Mutations in a minibinder directed against Tail protein

Target, Tail protein: MVTSKTIQRDIYNALRGSELARNISGRIYYDGTRERDSMLEDVEVVFTYGTTDGQTASGVVTLLVYFPDIDPYGNGVMVEDIARAMELEALCAAFVDEAKISMTNYKIGLRQSIMTQAQTEINQHFVSVMLAYETIEN

Starting binder: SKKKGGGIRIMEIQIPSKKNLPILRFNFNNVLDEVEEKIAQLAEELFLKVQSSDLSDEEVKRLFEEFKEEVKRLIEGQ

The predicted pose of the binder on its target:
Amino acid sequence: MVTSKTIQRDIYNALRGSELARNISGRIYYDGTRERDSMLEDVEVVFTYGTTDGQTASGVVTLLVYFPDIDPYGNGVMVEDIARAMELEALCAAFVDEAKISMTNYKIGLRQSIMTQAQTEINQHFVSVMLAYETIEN
Amino acid sequence: SKKKGGGIRIMEIQIPSKKNLPILRFNFNNVLDEVEEKIAQLAEELFLKVQSSDLSDEEVKRLFEEFKEEVKRLIEGQ
Repeated sequence: MVTSKTIQRDIYNALRGSELARNISGRIYYDGTRERDSMLEDVEVVFTYGTTDGQTASGVVTLLVYFPDIDPYGNGVMVEDIARAMELEALCAAFVDEAKISMTNYKIGLRQSIMTQAQTEINQHFVSVMLAYETIEN
Repeated sequence: SKKKGGGIRIMEIQIPSKKNLPILRFNFNNVLDEVEEKIAQLAEELFLKVQSSDLSDEEVKRLFEEFKEEVKRLIEGQ
């Protein structure tokens, strides 16, 4: 049987071997465990929803890749680090492509486009990757 | 189209928070595909809203309860 914890762990383990993980300054976390004051580039792996009927399981696990805003003019105005966002989005896309091959127990896809959103109160942004999974429960 | 009736089909939905909101579980045995897709979209929208805003636990709980009631209405109205 595939549970929400099973798919989270499998994605976490796939992330540990990824170029994304090698190219961020921080760590990979399960949902709710990233330190609130982290200024590092971190990934959270968050179960979002899933459906099972005992034979098939499908759903969404979301990756959130945090990165700090920048002050490019040195004047105290914090803005999105667009260049870093583009790099992180590309690393996320590469991870999705690799996961489709390496996670042989799952059919992996994207639920929606990889995108960057602000986390307005902490002067950070995150890249969101809504991974759609489907598997046959063995 | 999705199968109707038969075995037990459950959808679990998790809304992120600092503290331990319960995972929502709904019986989806008789839920039409288009309603399931709408519920999935609403869950994704709420997830990103909570994640992109630094909402208090109380605000998240309110949105969680509103979402739960909307899911019930969608299932009942099909």

All structures described here, and all changes in binding, were computed rather than measured.

1. The first trial introduced E12->K, E37->Q and Q51->I into the binder. E12 had packed against target F47, E37 had formed a salt bridge with target R111, and Q51 had contacted target L64, F126 and Y66. The predicted interaction lost much strength against the starting parent sequence. K12 lost its packing, Q37 made only a hydrogen bond, and I51 lost the bond to Y66, so weakened polar pairing probably contributed.

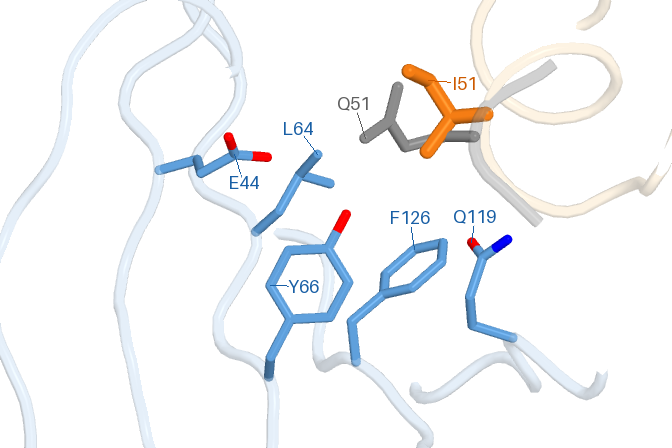
Q51->I near target L64, Y66 and F126, with the old side chain gray, the new one orange and target residues blue. Only one of the repeated predictions is pictured each time, with dashes for its possible hydrogen bonds; the discussion ignores those that don't recur across predictions.

2. A40->Q and Q41->E altered helix residues that had rested on target Y49 and grazed target R111, respectively. The variant behaved as a compromised binder in the predictions. Both contacts persisted, but the binder's strand lost interactions with target F47 and D31. A bulkier residue 40 may have unsettled the fit.

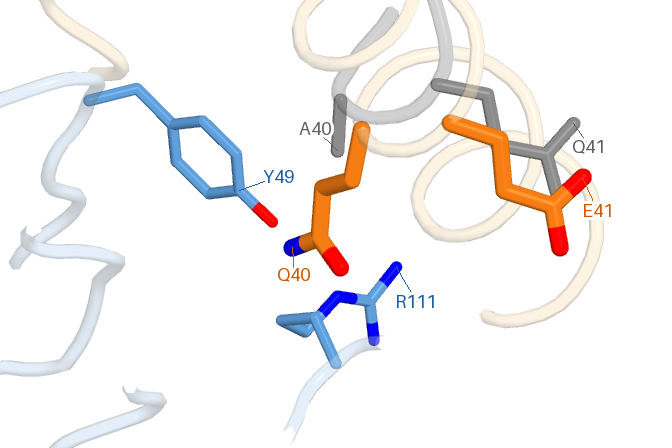
A40->Q and Q41->E beside target Y49 and R111.

3. P16->R, Q51->R and S53->K were combined. Loop residues P16 and S53 had made little or no contact, whereas Q51 lay against target L64, F126 and Y66. This variant was predicted to be the stronger binder and became the parent sequence. R16 formed a salt bridge with target D31, R51 bridged target D31 and E44, and K53 found no stable partner. Positive charge apparently suited this acidic patch, although no mutation was tested alone.

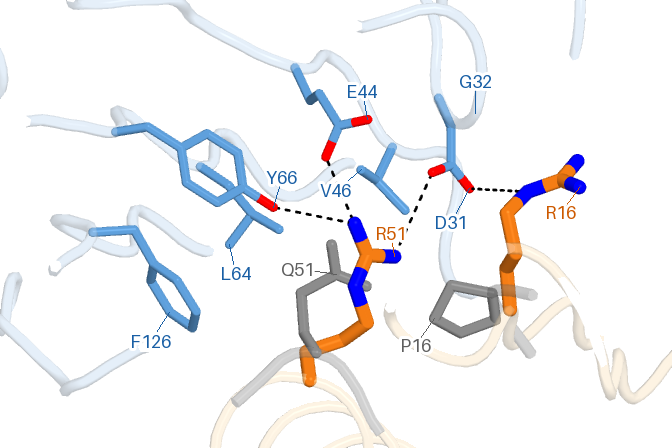
Q51->R and P16->R around target D31, E44 and F126.

4. K19->R changed a loop residue that skimmed target R36, while R51->Q replaced the arginine bridging target D31 and E44. The modelled interaction weakened greatly relative to the parent sequence. R19 made no lasting contact, and Q51 packed against target L64 and F126 without either salt bridge. The lost charge was the likelier cause.

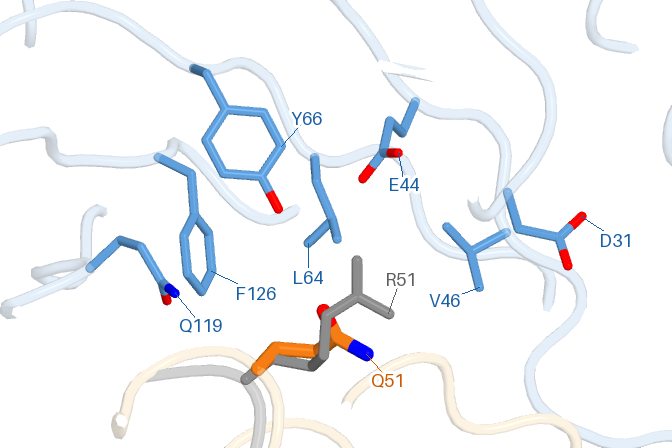
R51->Q near target D31, E44, L64 and F126.

5. This trial joined A40->Q, S52->G and D54->N. A40 had touched target Y49, S52 had contacted target Q117 and F126, and D54 had faced the like charge of target E121. The variant was predicted to bind less well. N54 packed against E121, but G52 traded its side-chain contacts for backbone bonds to target T120. That exchange, or the larger Q40, may have outweighed any electrostatic relief.

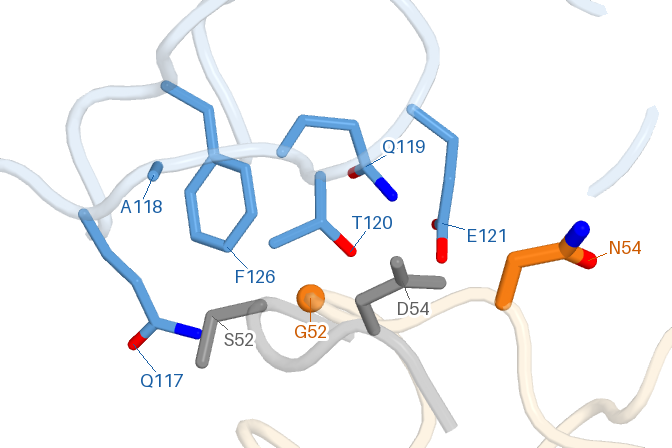
S52->G and D54->N near target Q117, T120, E121 and F126.

6. R9->H, Q14->L and N20->L replaced residues that had packed against target T51, paired with the backbone of target T48, and bonded to target G32, respectively. Built from the parent sequence, this was by far the weaker binder in the predictions. No reliable bound arrangement emerged, so contacts could not explain the loss.

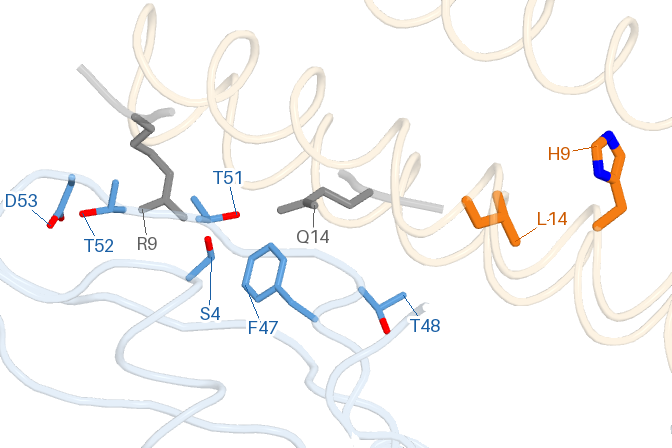
R9->H and Q14->L, superimposed on the parent pose, near target F47, T48 and T51.

7. E36->M, E37->D and R51->Y altered the helix, where E36 had hydrogen-bonded to target T51, E37 had paired with target R111, and R51 with target D31 and E44. The computed interaction lost considerable strength. D37 kept its salt bridge, but M36 scarcely reached T51. Y51 packed against target V46 and L64, and binder R16 lost its bridge to D31. Aromatic packing seemed a poor substitute for charge pairing.

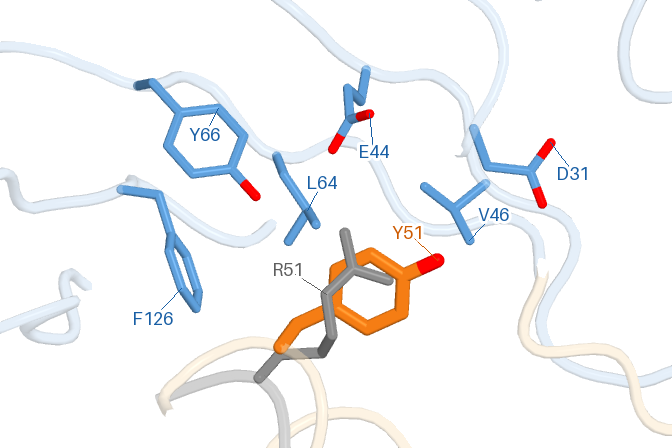
R51->Y among target D31, E44, V46 and L64.

8. I10->Q and Q14->V changed strand residues whose backbones had paired with target T52 and T48. The variant behaved as a poorer binder in the model. Both pairings survived, Q10 added a backbone bond with target T51, and V14 touched target F47. Binder M11 lost contact with target Y49, but the cause of the decline remained unclear.

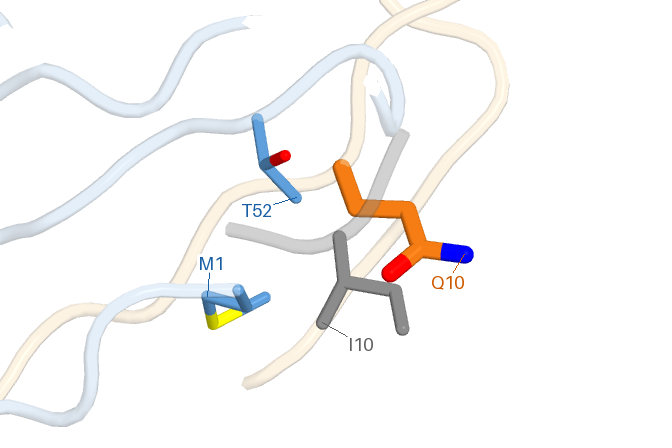
I10->Q near target M1 and T52.

9. Q14->K, A40->K and E44->D came together. Q14 had paired with target T48, A40 had rested on target Y49, and binder E44 had engaged target Y49, R111 and M130. This was predicted to be the weaker binder. K14 added contacts with target S4 and F47, and K40 and D44 kept their partners, but binder E36 left target T51. Enlarging residue 40 or shortening residue 44 may have shifted the helix.

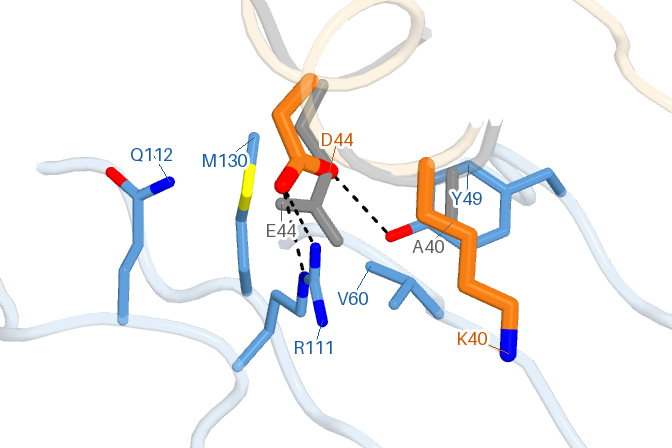
E44->D and A40->K near target Y49, R111 and M130.

10. E12->S shortened a residue that had packed against target F47, and L55->N changed a loop residue without stable target contacts. The predicted interaction fell far below that of the parent sequence. S12 kept its backbone bond to target G50 but lost the packing, while N55 remained unengaged. These modest changes did not readily explain so large a loss.

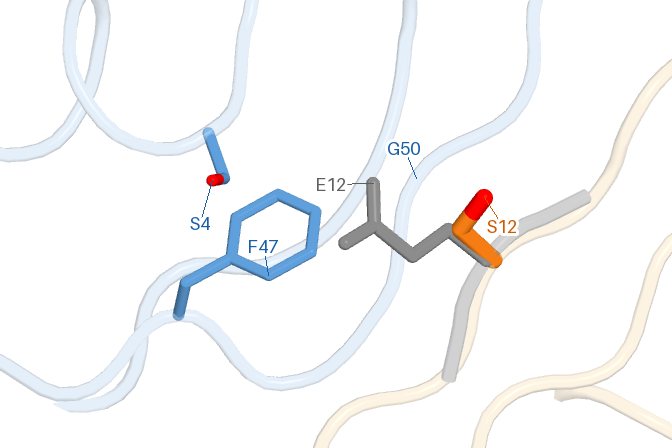
E12->S near target S4, F47 and G50.

11. Q14->K and Q41->H accompanied E44->R. Q14 had paired with target T48, Q41 had brushed target R111, and binder E44 had bonded to target Y49 and R111. The variant behaved as a severely compromised binder in the predictions. The pose shifted, K14 lost the strand pairing, H41 made only glancing contacts, and R44 moved toward target T62, Q117 and S128. Charge reversal beside R111 plausibly drove the displacement.

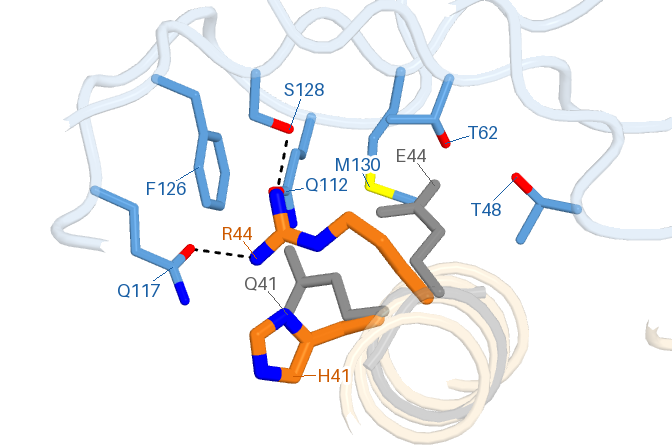
E44->R and Q41->H near target T62, Q117, S128 and M130, with the old binder superimposed on the new pose.

12. I8->V, E12->D and Q14->A each shortened a side chain. I8 had grazed target T52 and D53, E12 had contacted target F47 and G50, and Q14 had paired with target T48. The result was expected to be a much weaker binder. V8 remained peripheral and both backbone pairings held, but D12 no longer reached F47. Backbone pairing alone appeared insufficient.

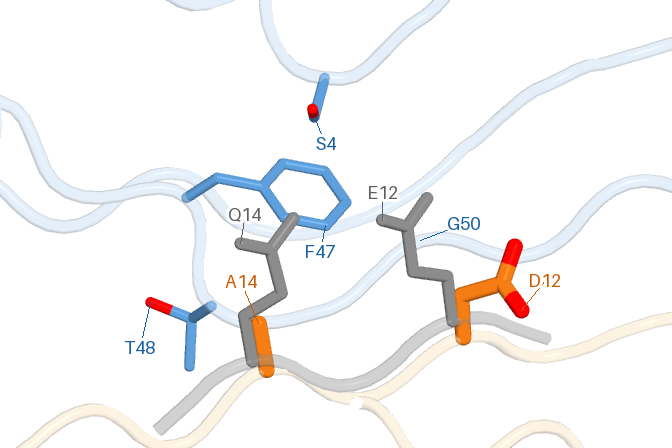
E12->D and Q14->A near target F47, T48 and G50.

13. K18->R and D54->A changed loop residues near target E121. K18 had packed against it and bonded to target Q119, while D54 had brought a like charge close. The modelled interaction lost strength. A54 packed against E121 and made a backbone bond with target T120, but R18 only skimmed E121. Losing the lysine's contacts may have outweighed the relieved repulsion.

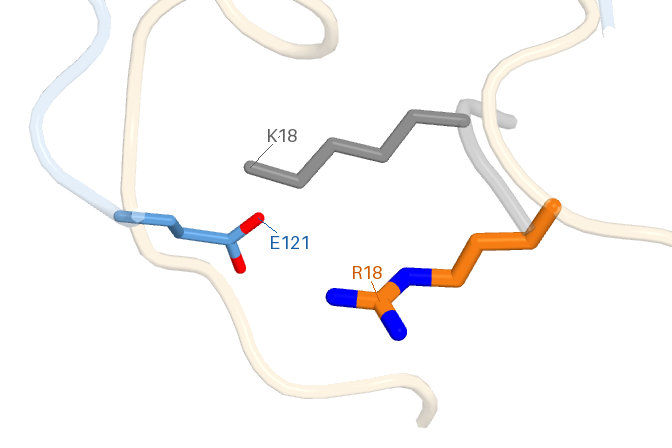
K18->R beside target E121, with the old binder superimposed on the new pose.

14. R9->A, A40->Y and F47->V were tested together. R9 had touched target T51, A40 target Y49, and binder F47 the surface formed by target V46, T48, T62 and L64. The variant was predicted to be a badly compromised binder, and its placement was uncertain. Loss of the aromatic anchor or crowding at position 40 was plausible, but neither could be confirmed.

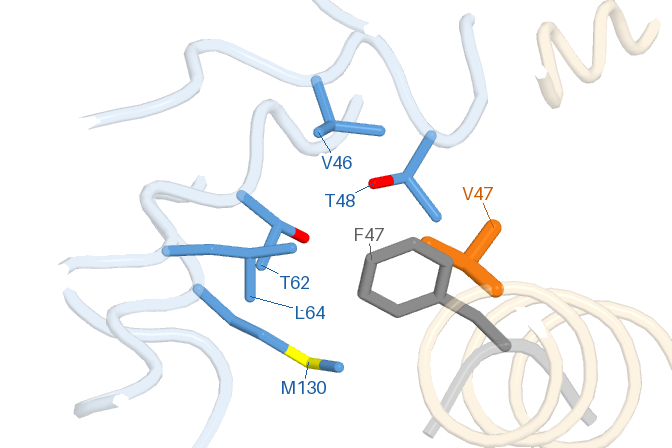
F47->V near target V46, T48, T62, L64 and M130.

15. R9->D, E12->K and L48->I replaced residues that had contacted target T51, target F47 and G50, and target Q117 and M130, respectively. Of variant and parent, the variant was predicted to be much the weaker binder. D9 scarcely touched the target, and I48 retained only M130. K12 still packed against F47, but backbone bonds to target G50 and T52 disappeared, suggesting a frayed strand pairing.

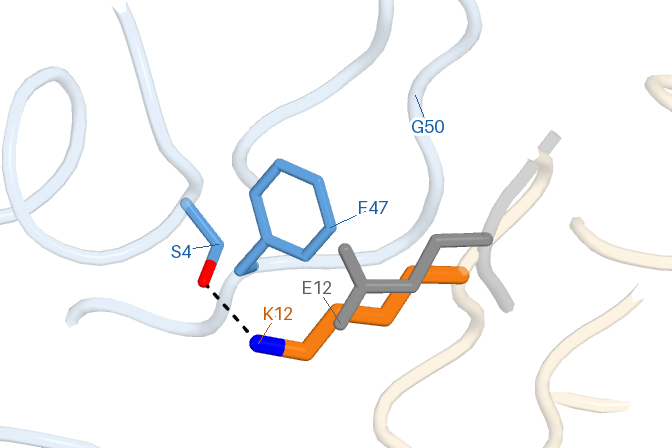
E12->K near target S4, F47 and G50.

16. I8->D and D54->N altered loop residues, the first grazing target T52 and D53 and the second facing the negative charge of target E121. The predicted interaction gained strength over the parent sequence, and both mutations were retained. D8 remained peripheral, while N54 packed against E121 without repulsion. Neutralization plausibly helped, although D54->N had also appeared in the weaker variant of trial 5 and was never isolated.

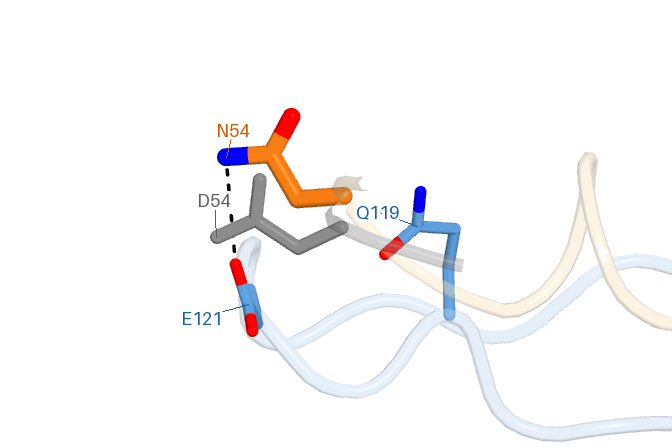
D54->N near target Q119 and E121, with the old binder superimposed on the new pose.

The best design carried I8->D, P16->R, Q51->R, S53->K and D54->N. It was predicted to bind better than the starting sequence, with a confidently modelled interface.

Final binder: SKKKGGGDRIMEIQIRSKKNLPILRFNFNNVLDEVEEKIAQLAEELFLKVRSKNLSDEEVKRLFEEFKEEVKRLIEGQ

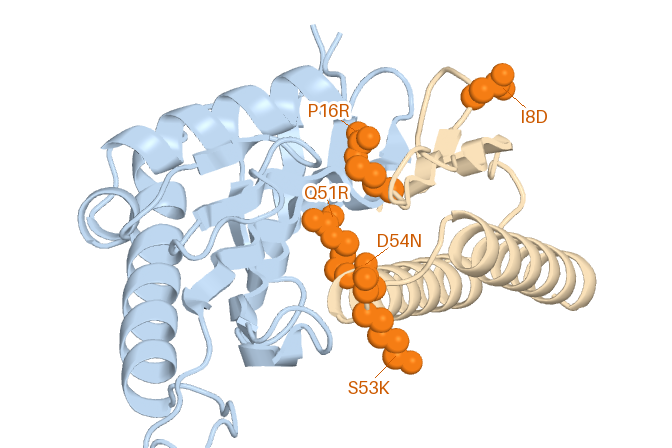
The final complex, with the target pale blue, the binder pale orange and side chains differing from the start as orange spheres.

The predictions favored a binder strand whose positions 10, 12 and 14 paired with the backbone of target T52, G50 and T48, preferably retaining E12 and Q14. On the binder helix, they favored a small residue at 40 against target Y49, acidic residues at 37 and 44 beside target R111, an aromatic residue at 47 over target V46, T62 and L64, and leucine at 48 against target M130. Arginines at binder positions 16 and 51 complemented the acidic patch of target D31 and E44, while a neutral residue at 54 appeared to suit target E121. The changes to avoid were removing the charge at 51, reversing it at 44, enlarging residue 40, shrinking residue 47 and disturbing the strand pairing, although each of these inferences rested on mutations tested in combination.